A protein surface that sets nonpolar side chains directly beside charged ones poses a double problem: a binder must cover the former while compensating the latter for any water it displaces. The site considered here, on the ribosomal processing cysteine protease Prp from Eubacteriales, is such a surface, largely helical and bordered by loops.

Target sequence: MLTARFKLDRQDRVVSFHLDGHAGTAVKGENIICAAASAIAQTAIGSLQDIARIEPDYQAEDGLIRCQVLYNSEDRDQLIQAASLMGSVRIGCMQLEDSYGSQYITCIDER

Starting binder, a 113-residue nanobody (VHH): DVQLQASGGGSVQAGGSLRLSCVASQNISRFFAVGWYRQVPGSQRERVALILLGIPKYAGSVEGRFTISRDNAKNSIYLQMNNLKPEDSAVYYCRARGGNEYWGQGTQVTVSS

Co-folded model of the target and the binder:
């Protein structure tokens, strides 16, 4: 099972996400879901770097992807871009949850 | 804030039909998932039908008998229920999900033998 945790600020922007779920017990279909969630997260990280021009605090390794953005830029367009990219990970993981079911991926919002 | 109003439930004999409606207070096109769930007292709420990114999905127990649809112009979600069985008796809840999740108040469906 994959757990996707999202920390939201007072403006409902995603400040950080934490994907955790390569527990070593293979259930049929888990590899596809982990690959899909990884693609969503890594696309967002790369887009933060190449589109928003923000260097996030992130770690990507087997069974774990985490990412955090501080939203401390004075450039309003850059902040909107970063919030949209971070938010897209949450929306994508929630869509995976609805597609496959909570026994495969569970999304958790934290404040 | 989004409010969902469910209606169309009632009593019907087995083999009959009902059409459930759910009207949203805001534009439903902003939700990536809309659907219908049902609950029998003492059990967990279960998914009946879902439209996810425009693609309908059904529980196996209702496939071929139920049809989910949406009308974005009327901000409405529908569940056409044909060939109803006593096992379909439940409170039916509509759901809309985007960044947040919203539920209707429920509408009772009772199918008698």
């Amino acid at each position: 099972m994959l757990t996707a945790r999202f920390k939201l600020d007072r403006q409902d922007r995603v400040v950080s996400f934490h994907l955790d779920g390569h527990a070593g017990t293979a259930v049929k279909g888990e590899n596809i879901i982990c690959a899909a969630a990884s693609a969503i997260a890594q696309t967002a990280i790369g887009s933060l770097q190449d589109i928003a021009r923000i260097e996030p605090d992130y770690q990507a390794e087997d069974g774990l992807i985490r990412c955090q953005v501080l939203y401390n830029s004075e450039d309003r367009d850059q902040l909107i871009q970063a919030a949209s990219l971070m938010g897209s990970v949450r929306i994508g993981c929630m869509q995976l949850e609805d597609s496959y079911g909570s026994q495969y991926i569970t999304c958790i919002d934290e404040r | 804030d989004v409010q969902l109003q469910a209606s169309g439930g009632g009593s019907v004999q087995a083999g009959g039909s009902l059409r459930l409606s759910c009207v949203a207070s805001q534009n439903i096109s902003r939700f990536f998932a809309v659907g219908w769930y049902r609950q029998v007292p003492g059990s967990q709420r279960e998914r009946v039908a879902l439209i996810l990114l425009g693609i309908p999905k059904y529980a196996g127990s209702v496939e071929g008998r139920f049809t989910i649809s949406r009308d974005n112009a009327k901000n409405s979600i529908y569940l056409q229920m044909n060939n109803l069985k006593p096992e379909d008796s439940a409170v039916y809840y509509c759901r809309a999900r985007g960044g947040n999740e919203y539920w209707g108040q429920g509408t009772q469906v009772t199918v008698s033998s």

All structures and binding effects described here are computed predictions, not experimental findings. Residues are numbered sequentially along each chain, without an antibody numbering scheme, and belong to the binder unless assigned to the target. Each variant is made from, and compared with, the best design so far, termed the parent sequence.

## Variant 1: A33R

A33R enlarges a CDR1 alanine that only grazes target D98. Modeling suggests that the binder loses much of its affinity. No reliable binding geometry emerges, and one possible reason is that arginine is too long for the available space, despite its complementary charge.

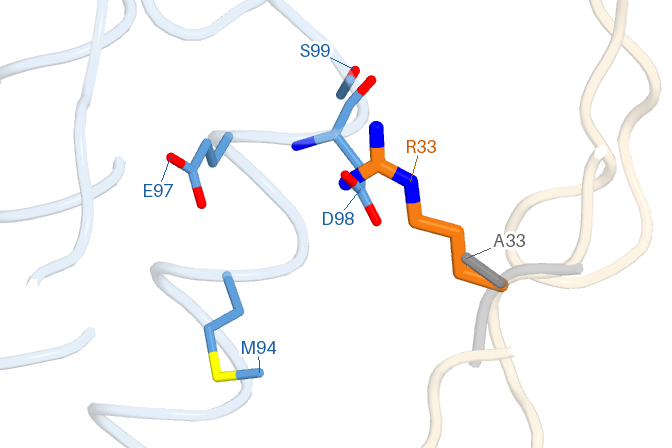
A33R overlaid on the parent pose, with the old side chain in gray, the new one in orange, and target M94, E97, D98 and S99 in blue. In every panel, a dashed line is a polar contact in that particular model; a bond that most other predictions lack is treated as absent in the text.

## Variant 2: F32V and G98I

F32V shrinks a CDR1 residue that rests on target I91, M94 and Q95, while G98I adds bulk at a CDR3 glycine in marginal contact with target I91 and M94. The pair is expected to weaken the complex greatly. The binder cannot be placed with confidence. Loss of the ring, strain in CDR3, or both could be responsible.

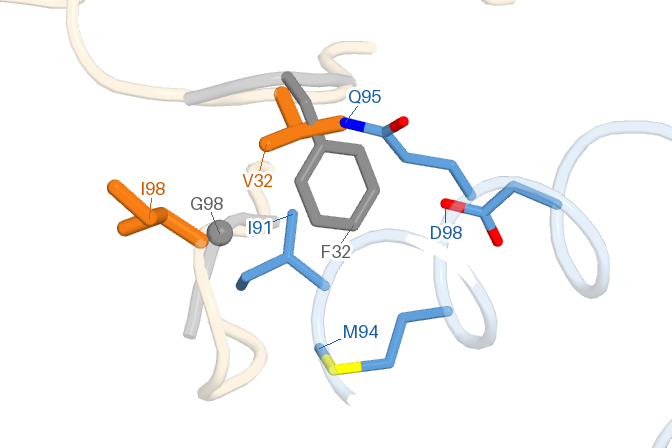
F32V and G98I overlaid on the parent pose, with target I91, M94, Q95 and D98.

## Variant 3: L50F

L50F replaces a CDR2 leucine that lies against target D98. Judged against the parent sequence, it confers greatly diminished predicted binding. The bound arrangement is uncertain, but a larger, rigid ring may crowd the area around the target aspartate.

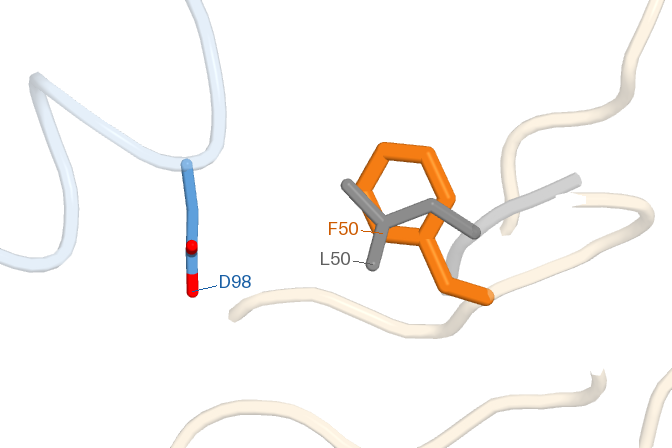
L50F with target D98.

## Variant 4: F32K and L50F

F32K puts a charge in place of the ring that covers target I91, M94 and Q95, and L50F alters the leucine beside target D98. Under these mutations, modeled binding is far worse, and no dependable pose is obtained. Because L50F alone causes a large loss, the effect of the lysine cannot be determined.

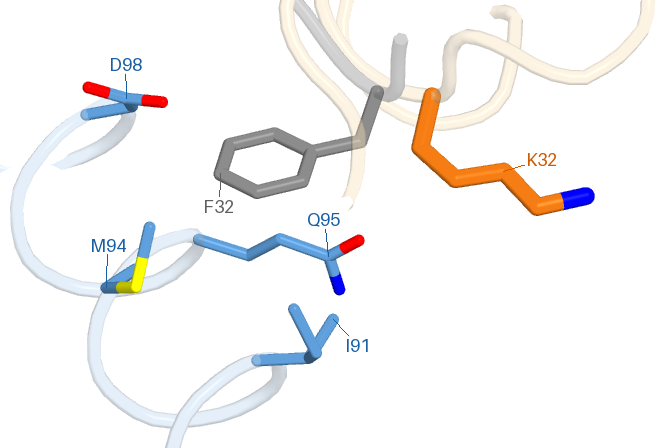
F32K with target I91, M94, Q95 and D98.

## Variant 5: P56I and G99S

P56I changes a CDR2 proline with no persistent target contact, and G99S changes a CDR3 glycine whose backbone hydrogen-bonds to target R90. As a result, predicted affinity is neither appreciably gained nor lost, and the parent sequence is kept. I56 likewise makes no lasting contact, binder S99 preserves the backbone bond, and K57 gains hydrogen bonding to target S99, including its backbone. These additions may merely replace bonds to water.

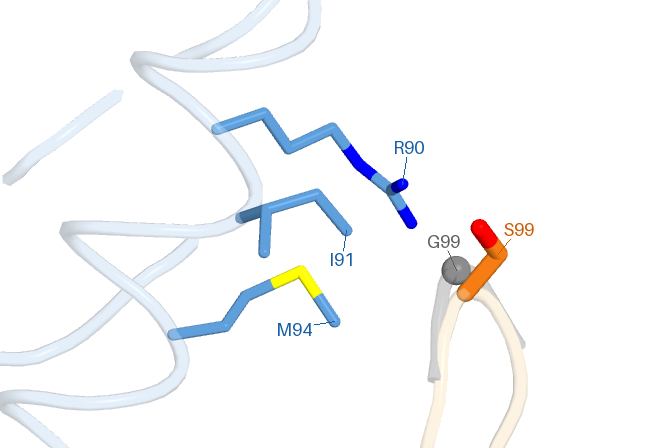
G99S with target R90, I91 and M94.

## Variant 6: R97I

R97I removes a CDR3 arginine that lies along target M94 and forms salt bridges with target E97 and D98. Modeling suggests a large loss of affinity, with no well-defined complex. Isoleucine offers nonpolar surface but presumably leaves the acidic groups short of a partner.

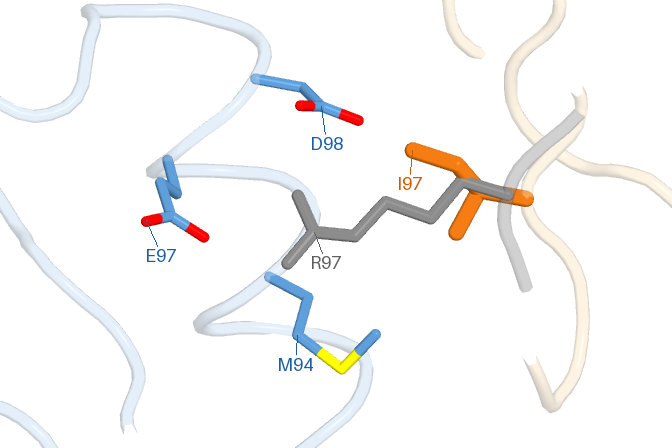
R97I overlaid on the parent pose, with target M94, E97 and D98.

## Variant 7: G98D

G98D adds a carboxylate at the glycine that skims target I91 and M94. It is expected to leave the strength of the complex essentially unchanged and is not carried forward. The new aspartate is just as peripheral to those residues, which probably explains why it is tolerated.

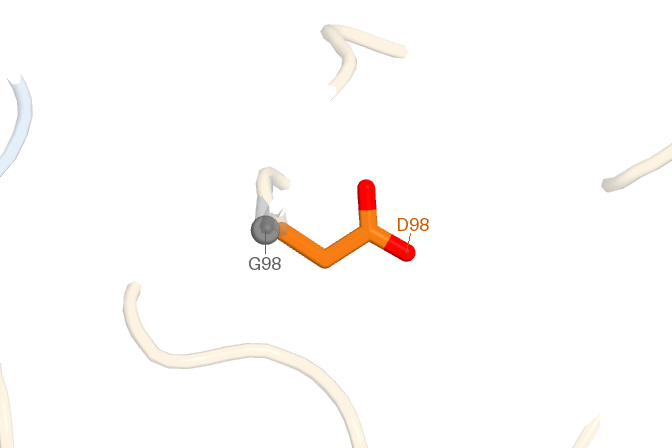
G98D, with no target residue near enough to be drawn.

## Variant 8: R97Y and G99Q

R97Y replaces the arginine that engages target M94, E97 and D98, and G99Q replaces the glycine bonded through its backbone to target R90. Relative to the parent sequence, the pair confers much weaker computed binding. New contacts cannot be assigned reliably. Loss of the salt bridges would be consistent with R97I, although the glutamine may also contribute.

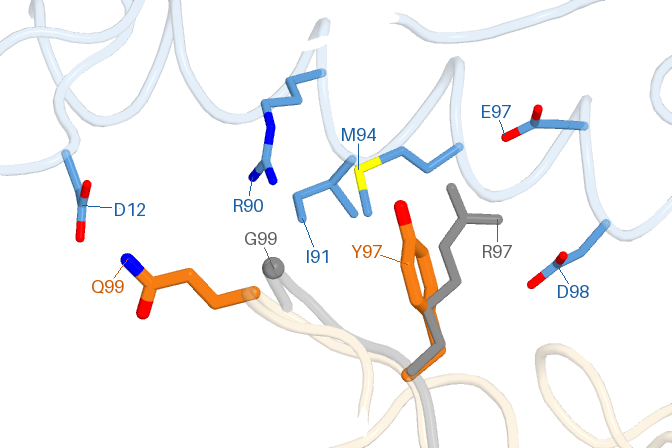
R97Y and G99Q overlaid on the parent pose, with target D12, R90, I91, M94, E97 and D98.

## Variant 9: R97K

R97K exchanges one basic residue for another at the contact with target M94, E97 and D98. Under this mutation, predicted binding is far worse, and the binder finds no convincing placement. Positive charge alone appears insufficient. Arginine's longer reach and broad guanidinium group may be needed to span the neighboring carboxylates.

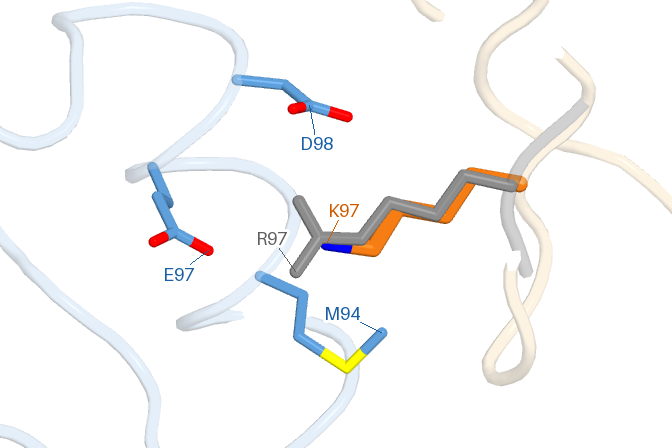
R97K overlaid on the parent pose, with target M94, E97 and D98.

## Variant 10: G99Y

G99Y places an aromatic ring on the glycine that meets target R90 through its backbone. As a result, predicted affinity is gained, and this variant becomes the parent sequence. Y99 keeps the backbone bond, settles against target D12, R90 and I91, and hydrogen-bonds to the backbone of target D12. Tyrosine probably suits this spot because its ring covers part of the helix while its hydroxyl can reach the adjacent loop.

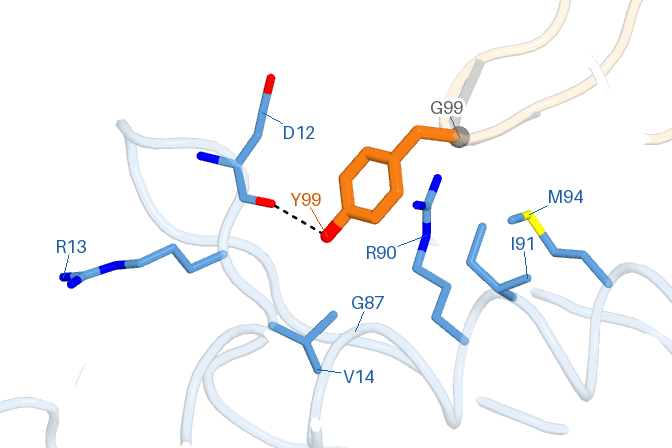
G99Y with target D12, R13, V14, G87, R90, I91 and M94.

## Variant 11: L52I

L52I moves the branch point of a CDR2 side chain that touches target D98 and S99. Modeling suggests that the binder gains affinity, and L52I joins G99Y in the parent sequence. I52 touches the same residues, while R97 loses a hydrogen bond that it made to the backbone of target M94. These contacts do not explain the improvement.

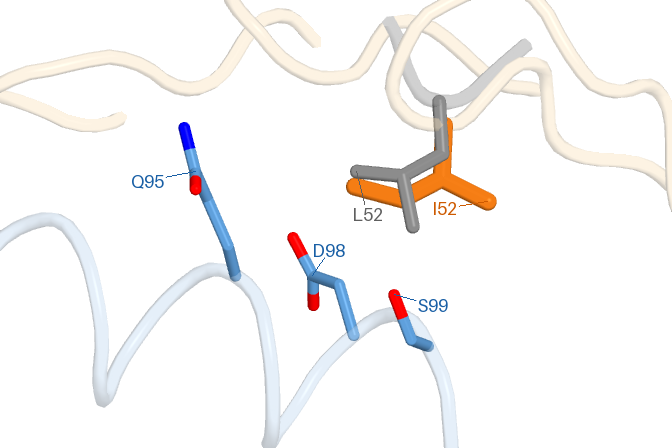
L52I with target Q95, D98 and S99.

## Variant 12: L50F

L50F, at the leucine that originally adjoins target D98, now appears in a binder carrying I52 and Y99. It is expected to weaken the complex severely. Again no trustworthy pose results, suggesting that the accumulated mutations do not help to accommodate the ring.

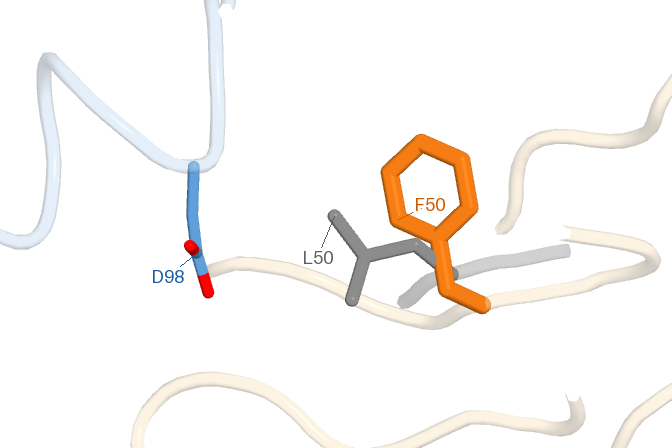
L50F with target D98.

## Variant 13: I52L and K57R

I52L restores leucine next to target D98 and S99, and K57R replaces a CDR2 lysine that hydrogen-bonds to the backbone of target S99. Judged against the parent sequence, the pair confers diminished predicted binding. L52 keeps the same neighbors, R57 hydrogen-bonds to target S99, and R97 regains its bond to the backbone of target M94. Undoing the favorable L52I could account for the decline, so the role of K57R remains unclear.

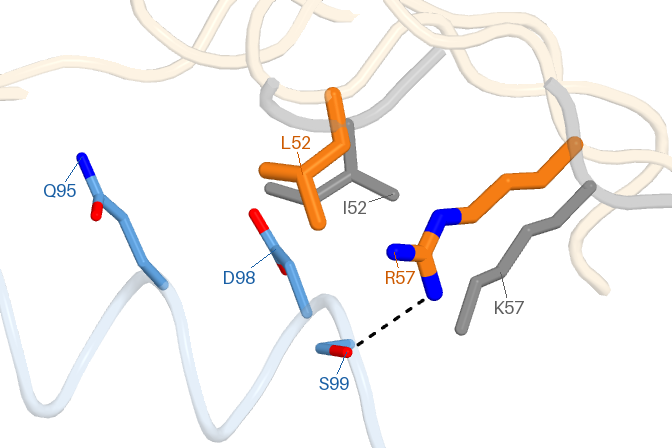
I52L and K57R with target Q95, D98 and S99.

## Variant 14: F32L

F32L substitutes an aliphatic side chain for the ring lying on target I91, M94 and Q95. Under this mutation, computed binding is much worse, and the interface is unresolved. Hydrophobicity alone seems inadequate here, and the broad, flat face of phenylalanine may fit the helix better.

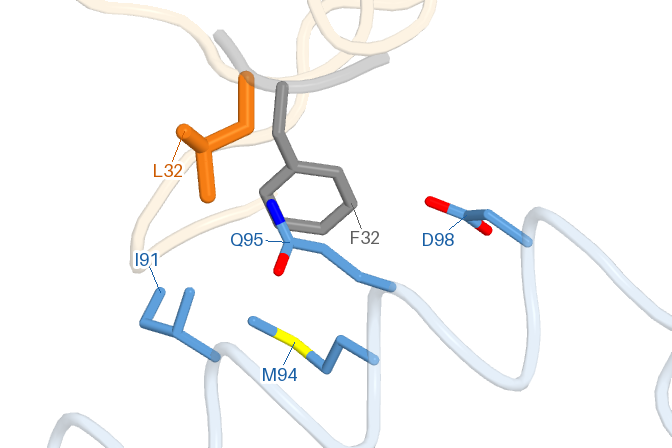
F32L with target I91, M94, Q95 and D98.

## Variant 15: Y99L

Y99L replaces the tyrosine that, in the current parent sequence, contacts target D12 and I91 and hydrogen-bonds to target R90 and the target D12 backbone. As a result, a large amount of predicted affinity is lost, with no credible bound structure. Leucine lacks both the ring and the hydroxyl, which may matter, but it is unclear why it fails to give a defined pose where glycine does.

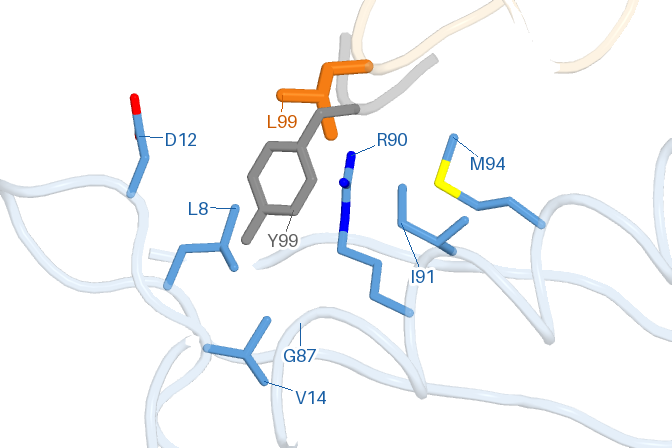
Y99L with target L8, D12, V14, G87, R90, I91 and M94.

## Variant 16: F32Y

F32Y adds a hydroxyl to the ring that contacts target I91, M94 and Q95. Modeling suggests that affinity falls sharply. Y32 sits against target M94, Q95 and D98 and hydrogen-bonds to the last of these, but no longer covers target I91. R97 also loses its salt bridge to target E97 and its packing against target D98. The hydroxyl plausibly gains its bond by disturbing more valuable interactions nearby.

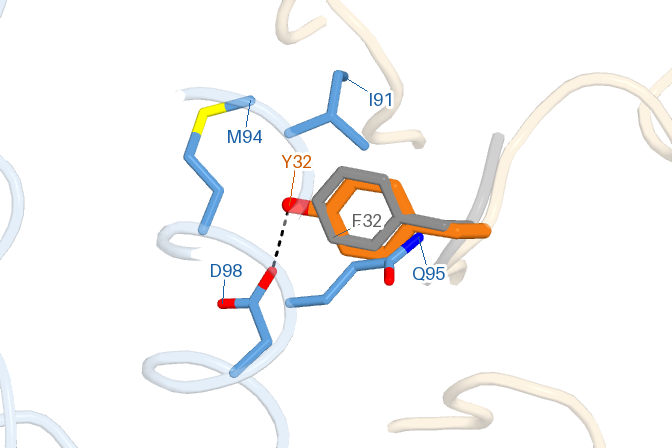
F32Y with target I91, M94, Q95 and D98.

## Variant 17: Y99D

Y99D puts a short acidic residue in place of the tyrosine that engages target D12, R90 and I91. It is expected to weaken the complex. Binder D99 retains only the backbone bond to target R90, so the decline likely reflects the lost contacts with target D12 and I91. The penalty is milder than for leucine, which argues against a simple preference for nonpolar bulk.

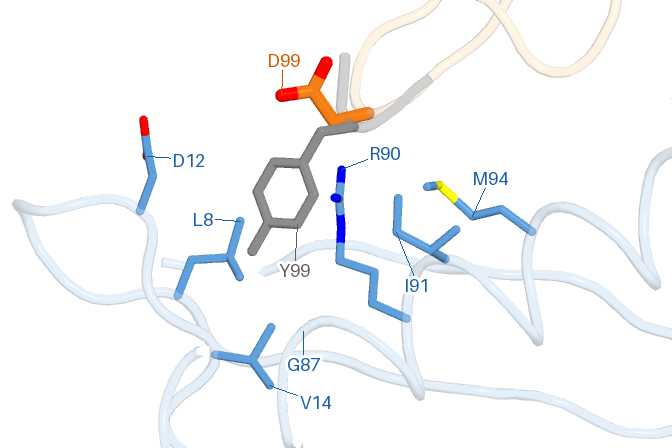
Y99D with target L8, D12, V14, G87, R90, I91 and M94.

## Variant 18: A33S and I55R

A33S adds a hydroxyl to the alanine that brushes target D98, and I55R changes a CDR2 residue with no sustained target contact. Compared with the parent sequence, the pair confers improved predicted binding, and both mutations are kept. S33 presses against target D98 and hydrogen-bonds to it, whereas R55 forms no stable contact. A small donor may fit where arginine at position 33 does not, but R55 could also help through longer-range attraction to the acidic patch. Neither mutation is tested alone.

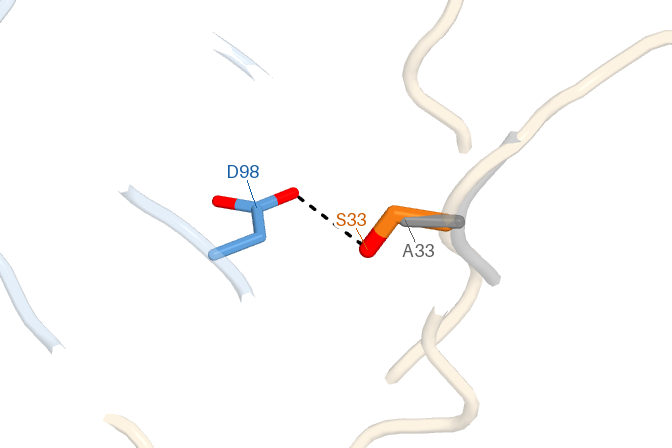
A33S with target D98.

## Final design and site preferences

The best design carries A33S, L52I, I55R and G99Y. It is predicted to bind far better than the starting nanobody, and its interface is modeled with confidence.

Final sequence: DVQLQASGGGSVQAGGSLRLSCVASQNISRFFSVGWYRQVPGSQRERVALIILGRPKYAGSVEGRFTISRDNAKNSIYLQMNNLKPEDSAVYYCRARGYNEYWGQGTQVTVSS

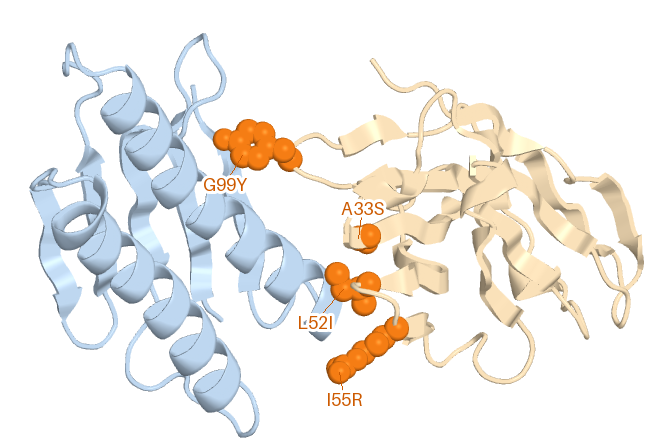
The whole final complex, with the target in pale blue, the binder in pale orange, and side chains that differ from the start as orange spheres.

The predictions favor a binder that surrounds target D98. In the final model, R95 and R97 form salt bridges with this aspartate, S33 hydrogen-bonds to it, and framework R47 bonds to its backbone. R97 also reaches target E97 and M94, and position 97 appears to require arginine specifically. Position 33 favors a small side chain, with serine favorable at least in combination with R55.

Around this polar center, the predictions favor particular shapes: phenylalanine at 32 over target M94 and Q95, isoleucine rather than leucine at 52 against target D98 and S99, and tyrosine at 99 linking target I91 to the loop at target D12. L53 and K57 complete the interface at target Q95 and S99, respectively. Position 50 is best left as leucine, although it is not among the main final contacts.

The models argue against phenylalanine at 50, arginine at 33, leucine or aspartate at 99, and every tested replacement of F32 or R97. Even conservative changes such as F32Y and R97K carry large predicted penalties, so a matching charge or an added hydrogen bond seems useful only when the surrounding fit is preserved.